# Designing a minibinder against MsrA, change by change

Our target was the archaeal peptide methionine sulfoxide reductase MsrA.

Target sequence: MERAVFGGGCFWCVEGAFKQLKGVHSALPGYAGGEDPSPTYESVCRGKTGHAEVVEVMFDAEEISYSTLLEVFFTVHDPTQLNRQGNDIGTQYRSAIYTTSPSQDETAREISKQMQAYWKQPIVTEIAPLSNYHEAEPYHHDYYARNPNQGYCMAVVGPKLRKVRQKHAHLYRQ

Starting binder: RLSKEEIRFNLLRIFSNMDNLYEYYSEQIKKEVEKGDKEAARRLFREYYRALYEAFLQIKFLLSQ

The predicted pose of the binder on its target:
Amino acid sequence: MERAVFGGGCFWCVEGAFKQLKGVHSALPGYAGGEDPSPTYESVCRGKTGHAEVVEVMFDAEEISYSTLLEVFFTVHDPTQLNRQGNDIGTQYRSAIYTTSPSQDETAREISKQMQAYWKQPIVTEIAPLSNYHEAEPYHHDYYARNPNQGYCMAVVGPKLRKVRQKHAHLYRQ
Amino acid sequence: RLSKEEIRFNLLRIFSNMDNLYEYYSEQIKKEVEKGDKEAARRLFREYYRALYEAFLQIKFLLSQ
């Protein structure tokens, strides 16, 4: 079991993109990359903790590669928006790849360089070793699955997940 | 139906986003006006107004719960 950690805006979107992938055992919302030792959803929403909203992905590298997870990651969000994702503005919504090994760091940098070809603006994704990870409150788990008709989910999360599932249909469980 | 806690953290997110939208777009529009790029400033103003309206619609949805 290998661990990958990604930030790509609201962690409900990122969770939804990874949750049903074949080879992914779990996708859990969290906070990482800041110095605050006791983040909560409230403190992170205020934008002062230094943390990004992230999703921890536990995956079987024999079933799905880290490179494939990165392709999904770059599909689910706009990696060219500094400290924002759409109308969610703040450092908590930054594009980030927090690596758990030197191999992940090398792969993330290589794939990010390749993905630049799809974007006119520079990719601004932070690539750094994972630090100060905290699991988010349980009421964030599976949020989109539980609330698909909530206004934010219909307007923001749903369209992103439809794009990802359309582009990567073969990767998802039936 | 959203729980009271779910409504609460959605409101926290919405209001934090509105504060950040104001700060961001005020600064970007000021920069484009100072550069004399009226079309960029108008585009930014439209983006800001649309984002505020989306926040308003989210609040209306939460109040109907």

Every structure and verdict here came from computed predictions of the interface, not from measurement.

## Round 1: Y24W

We began with Y24W, in the binder's first helix, and predicted affinity increased. The tyrosine had rested against target I89, and so did the tryptophan. With the partner unchanged, a likely explanation was that the larger ring covered this hydrophobic loop residue more fully. The W24 design became the incumbent, our best so far.

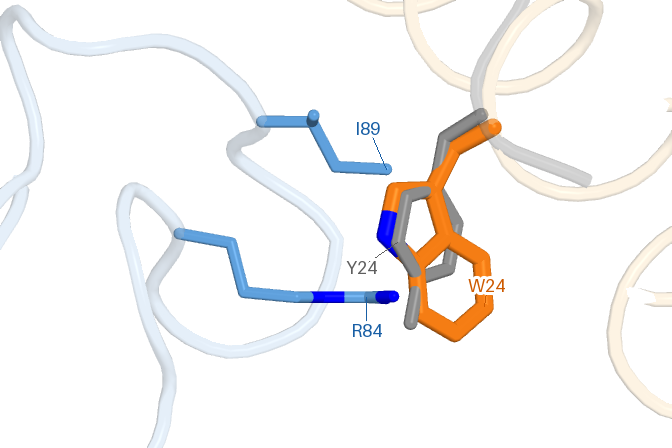
Binder change Y24W beside target R84 and I89, with the old side chain in gray, the new one in orange and target residues in blue. These views use one predicted model apiece and draw its polar contacts as dashes; the text counts only contacts that most of the models share.

## Round 2: E5I and Y25H

With E5I and Y25H, both in the first helix, the modelled interface deteriorated sharply. Binder E5 had lain against target Y139, while binder Y25 had only grazed target R84. The variant could not be placed reliably on the target, so we had no new contacts to inspect and no way to divide the blame. The incumbent stayed.

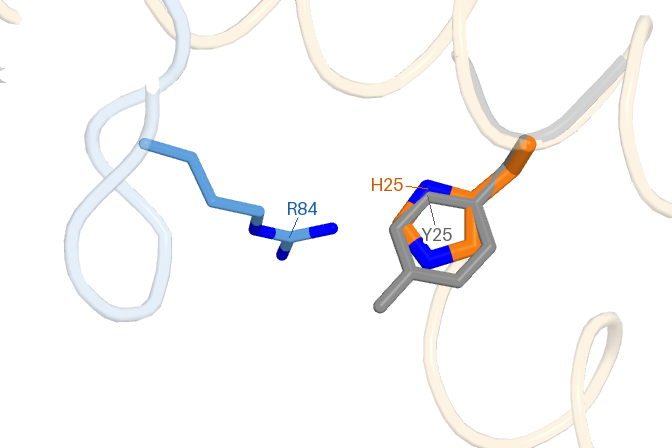
Binder change Y25H near target R84, with the variant laid onto the incumbent's pose.

## Round 3: Q58S

A single change in the second helix, Q58S, made predicted affinity fall steeply. The glutamine had leaned on the ring of target Y152, whereas serine made no lasting contact with the target. Both side chains are polar, so the trouble was probably reach: serine seemed too short to span the gap. Q58 was retained.

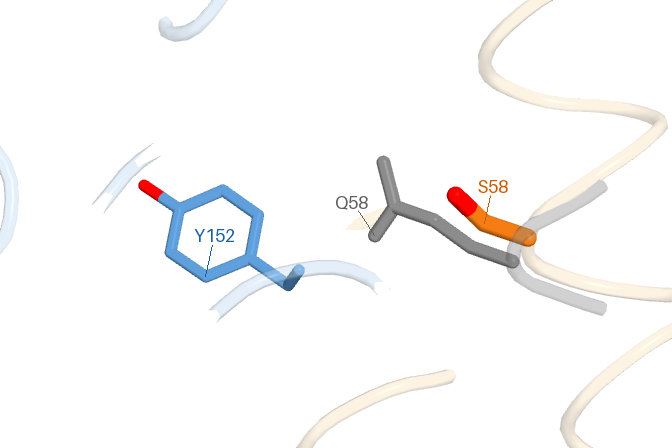
Binder change Q58S beside target Y152.

## Round 4: N10T and Q58V

Pairing N10T in the first helix with Q58V in the second brought a large decrease in predicted affinity. Binder N10 had hydrogen-bonded to target Y143 and Q150, and binder Q58 had met target Y152. No dependable arrangement emerged for the variant. Threonine and valine are short and branch close to the backbone, so either might have failed to reach those partners. Neither was kept.

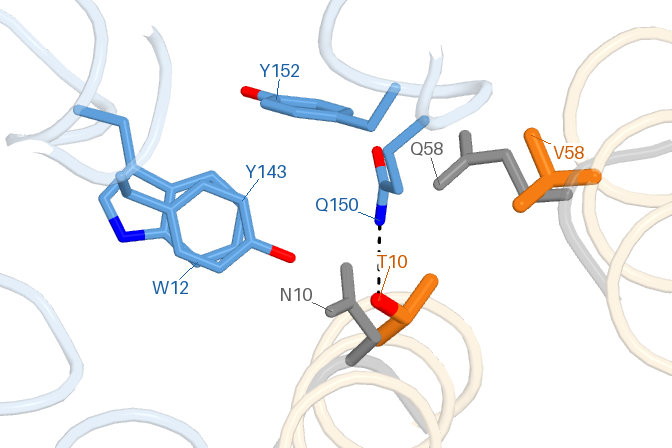
Binder changes N10T and Q58V with target W12, Y143, Q150 and Y152.

## Round 5: E5Q and L12A

Next came E5Q and L12A in the first helix, and predicted affinity decreased. Binder Q5 still lay against target Y139, though without glutamate's charge. Binder L12 had pressed on target E42, but the small alanine only brushed target E42 and C45. The cost could have come from the lost charge, the thinner packing or both. We stayed with the incumbent.

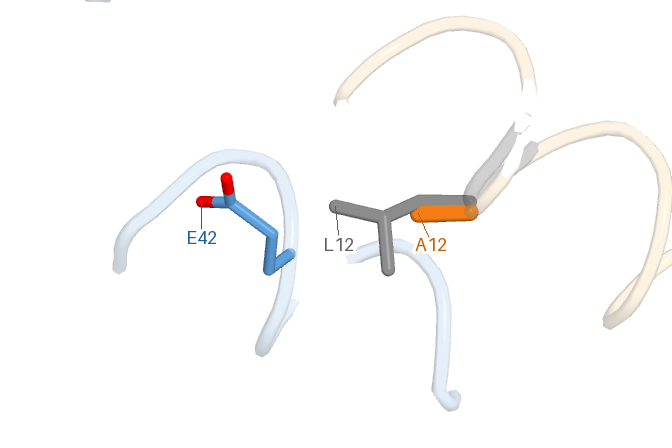
Binder change L12A beside target E42.

## Round 6: L2F, F9L and N20D

The modelled interface deteriorated badly under L2F, F9L and N20D, and all three were dropped. Consider what they replaced. Binder L2, in the opening loop, had touched target N147. In the first helix, binder F9 had nestled among target W12, Y41, Y139, H140 and Y143, and binder N20 had hydrogen-bonded to the backbone of target I89.

Leucine may have filled that aromatic pocket poorly, and aspartate lacks asparagine's hydrogen-bond donor. With three changes and no trustworthy model of the complex, however, these remained guesses.

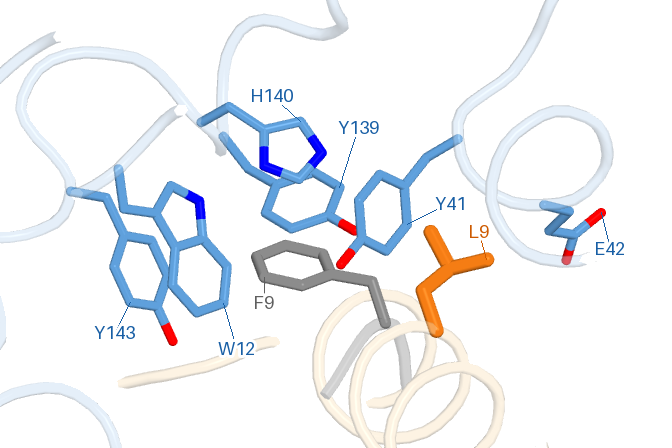
Binder change F9L among target W12, Y41, E42, Y139, H140 and Y143.

## Round 7: E5T, E6Q and W24R

Predicted affinity fell a long way when E5T, E6Q and W24R entered the first helix together. Binder E5 had contacted target Y139, binder E6 had rested on target Y143 and formed a salt bridge with target R146, and binder W24 had covered target I89.

Glutamine could not preserve a salt bridge, and arginine put a charge where a ring had met a hydrophobic partner. Any of the three changes could have mattered, and the variant's placement was too uncertain to tell us more. The incumbent held.

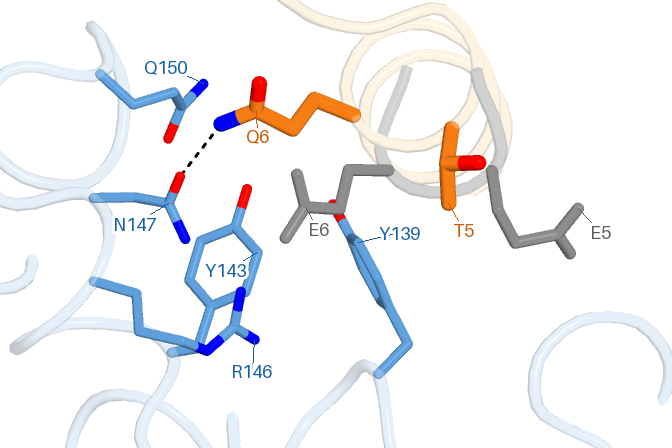
Binder changes E6Q and E5T with target Y139, Y143, R146, N147 and Q150.

## Round 8: N10V, N17I and N20M

Three asparagines in the first helix turned hydrophobic with N10V, N17I and N20M, and predicted affinity decreased greatly. Each had made hydrogen bonds: binder N10 to target Y143 and Q150, binder N17 to target D88, and binder N20 to the backbone of target I89.

None of the new side chains could supply those bonds, and no convincing complex was found. This suggested that the face needed polar groups, without singling out one. The asparagines remained.

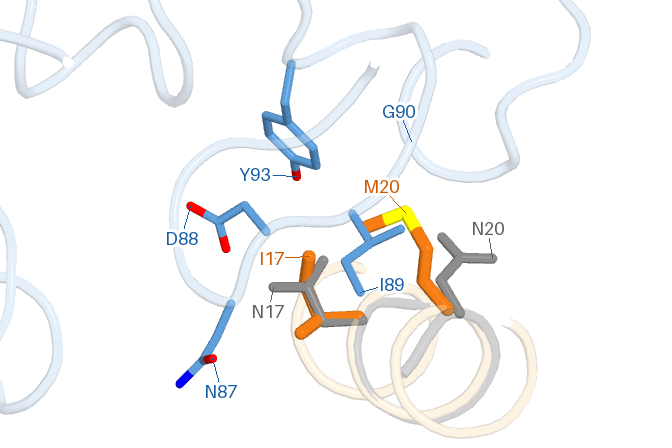
Binder changes N20M and N17I, laid onto the incumbent's pose, with target N87, D88, I89, G90 and Y93.

## Round 9: L12D

L12D, alone in the first helix, left predicted affinity essentially level. You might have expected a penalty, because leucine's contact with target E42 gave way to two negative charges close together, and binder R8 lost its salt bridge to that same glutamate. Binder R13, however, gained a contact with target C45, which may have compensated. Leucine was apparently dispensable here, but with no gain the incumbent stood.

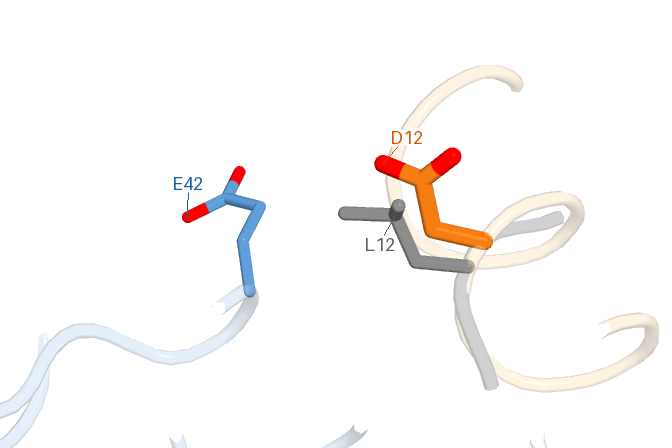
Binder change L12D beside target E42.

## Round 10: Y25L

After Y25L in the first helix, the modelled interface deteriorated severely. The incumbent's tyrosine had only skimmed target R84, yet the leucine variant found no reliable position on the target. The contacts did not explain so large an effect. The result did raise the possibility that Y25H had contributed to the loss in round 2. We kept Y25.

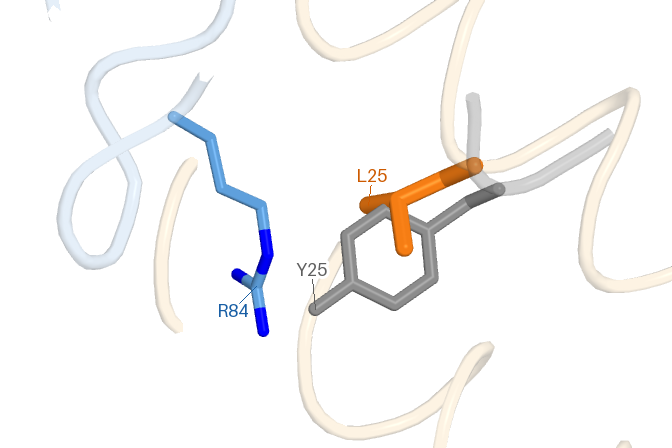
Binder change Y25L near target R84.

## Round 11: F9E and F61L

F9E and F61L, one in each helix, produced a steep fall in predicted affinity. Binder F9 had occupied the target's aromatic pocket, and binder F61 had lain across target N149 and Q150. The new contacts could not be established. Burying a carboxylate among those rings seemed the likelier problem, although the pair did not isolate it. Both changes were discarded.

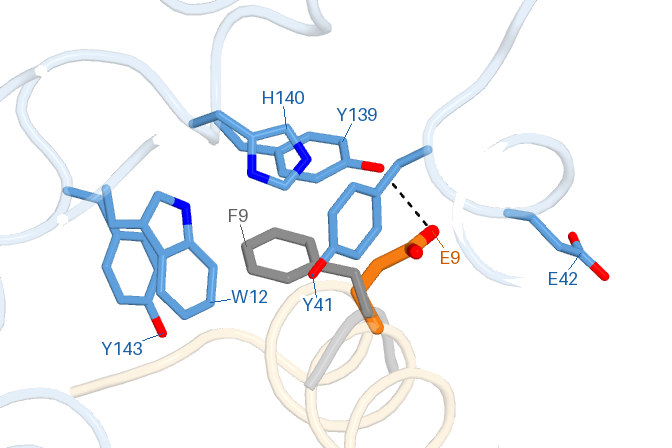
Binder change F9E among target W12, Y41, E42, Y139, H140 and Y143.

## Round 12: E5M and W24Y

E5M arrived with W24Y, a return to the starting tyrosine, and predicted affinity decreased sharply. Locally, little seemed different: binder M5 still met target Y139, and binder Y24 still met target I89. But binder F9, on the same helix, lost contact with target W12 and Y143, perhaps because the helix sat differently. Round 1 suggested that giving up tryptophan explained part of the loss, and methionine may have added to it. The incumbent remained.

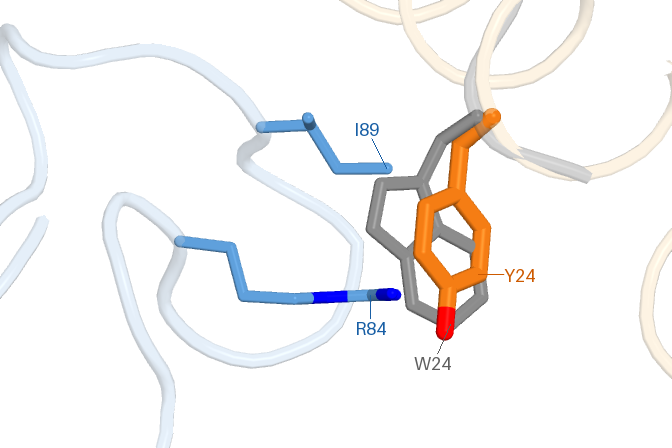
Binder change W24Y beside target R84 and I89.

## Round 13: L21F

Predicted affinity fell with L21F, in the first helix. Phenylalanine touched target N87 and I89, just as leucine had. New hydrogen bonds even appeared, from binder E6 to target N147 and from binder N17 to the backbone of target N87 and I89.

Against that, binder F9 again lost target W12 and Y143, and binder Q58 lost target Y152. The bulkier ring may have shifted the binder, sacrificing packing worth more than the added bonds. The change was set aside.

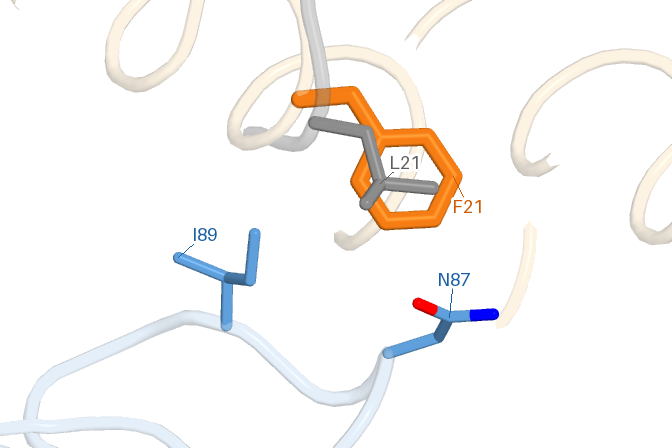
Binder change L21F beside target N87 and I89.

## Round 14: S16Y and Q58E

With S16Y in the first helix and Q58E in the second, predicted affinity rose. Binder S16 had hydrogen-bonded to the backbone of target C45. The tyrosine instead lay against target C45 and R46 and hydrogen-bonded to that arginine. Binder E58, about as long as glutamine, kept the contact with target Y152. Meanwhile, binder N17 traded its bond to target D88 for bonds to the backbone of target N87 and I89.

The tyrosine's broader contact was a plausible source of the gain, but neither change was tested alone. Both went into the new incumbent.

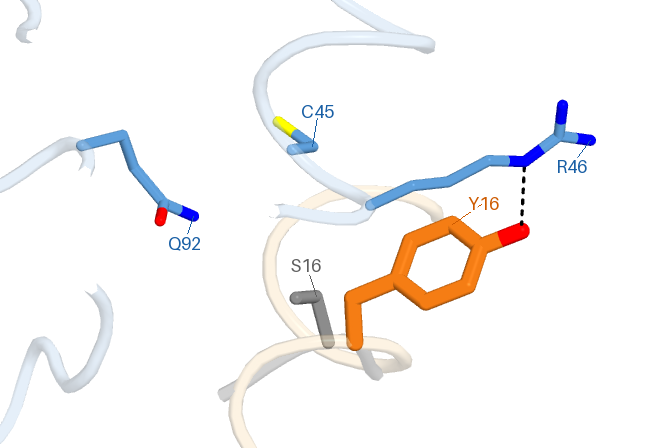
Binder change S16Y with target C45, R46 and Q92.

## Round 15: L21I, E34R and F61E

L21I, E34R and F61E came together, and the modelled interface improved. In the first helix, binder I21 preserved leucine's contact with target I89 without adding bulk, while position 34 had no persistent target contact before or after. In the second helix, binder F61 had rested on target Q150, and the glutamate now hydrogen-bonded to the backbone of target G151.

A carboxylate suits an exposed backbone amide, so that bond may have helped, though the credit belonged to the set. All three changes were carried forward.

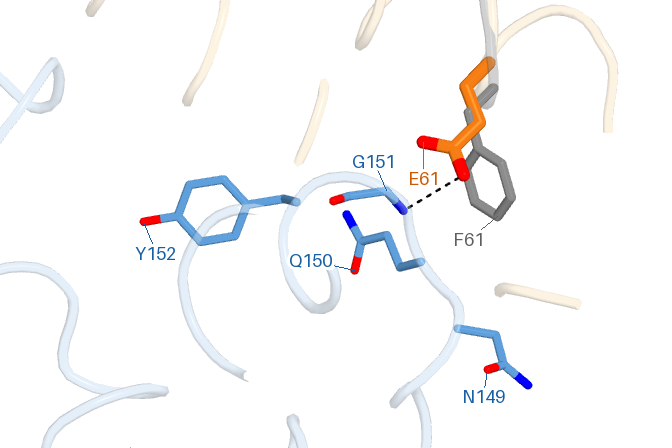
Binder change F61E with target N149, Q150, G151 and Y152.

## Round 16: R1G, L12I and S64Q

Predicted affinity held roughly steady after R1G, L12I and S64Q. Binder positions 1 and 64, at opposite ends of the chain, made no consistent target contact in either form. Binder I12 kept leucine's contact with target E42 and added target C45, with no evident net benefit. The incumbent was unchanged.

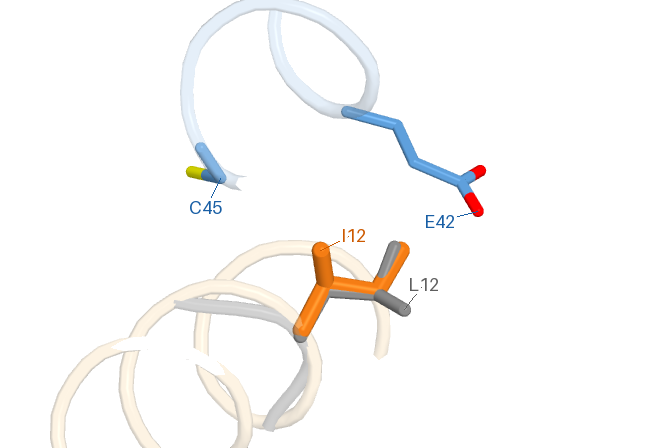
Binder change L12I beside target E42 and C45.

## What this target wanted from a binder

The best design was the incumbent from round 15, whose predicted interface was confident and far better than the starting one. It carried S16Y, L21I, Y24W, E34R, Q58E and F61E.

Final binder: RLSKEEIRFNLLRIFYNMDNIYEWYSEQIKKEVRKGDKEAARRLFREYYRALYEAFLEIKELLSQ

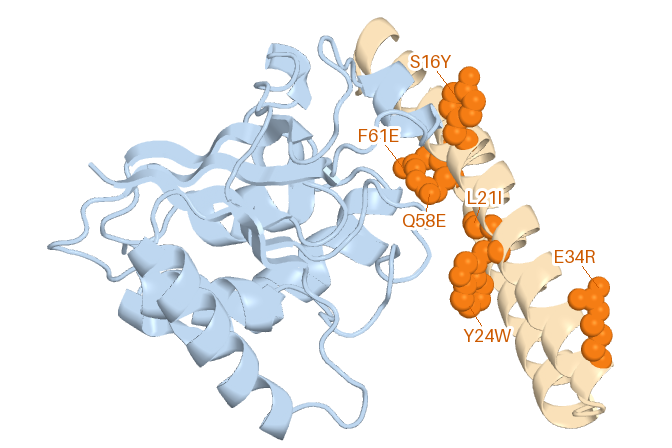
The whole final complex, with the target in pale blue, the binder in pale orange and side chains that differ from the start as orange spheres.

So what did the predictions favor? Along the binder's first helix, they favored aromatic side chains: F9 in the pocket of target W12, Y41, Y139, H140 and Y143, Y16 against target C45 and R46, and W24 and Y25 at target R84 and I89. Single changes supported W24 and Y25, while the case for F9 and Y16 rested on contacts and combined changes.

Around those rings, the favored designs kept polar partners. Binder E6 and R8 paired with target R146 and E42, respectively, and binder E5 lay on target Y139. Binder N10 hydrogen-bonded to target Y143 and Q150, and binder N17 and N20 to the backbone of the target loop carrying I89. On the second helix, the predictions favored glutamine or glutamate at binder position 58, long enough to reach target Y152, and the best design offered E61 to the backbone of target G151.

Binder position 12 tolerated some variety, while position 21 fared better with leucine or isoleucine than with phenylalanine. The predictions argued against shortening residue 58, stripping out the asparagines together, or accepting extra hydrogen bonds at the price of loosening binder F9 in its pocket.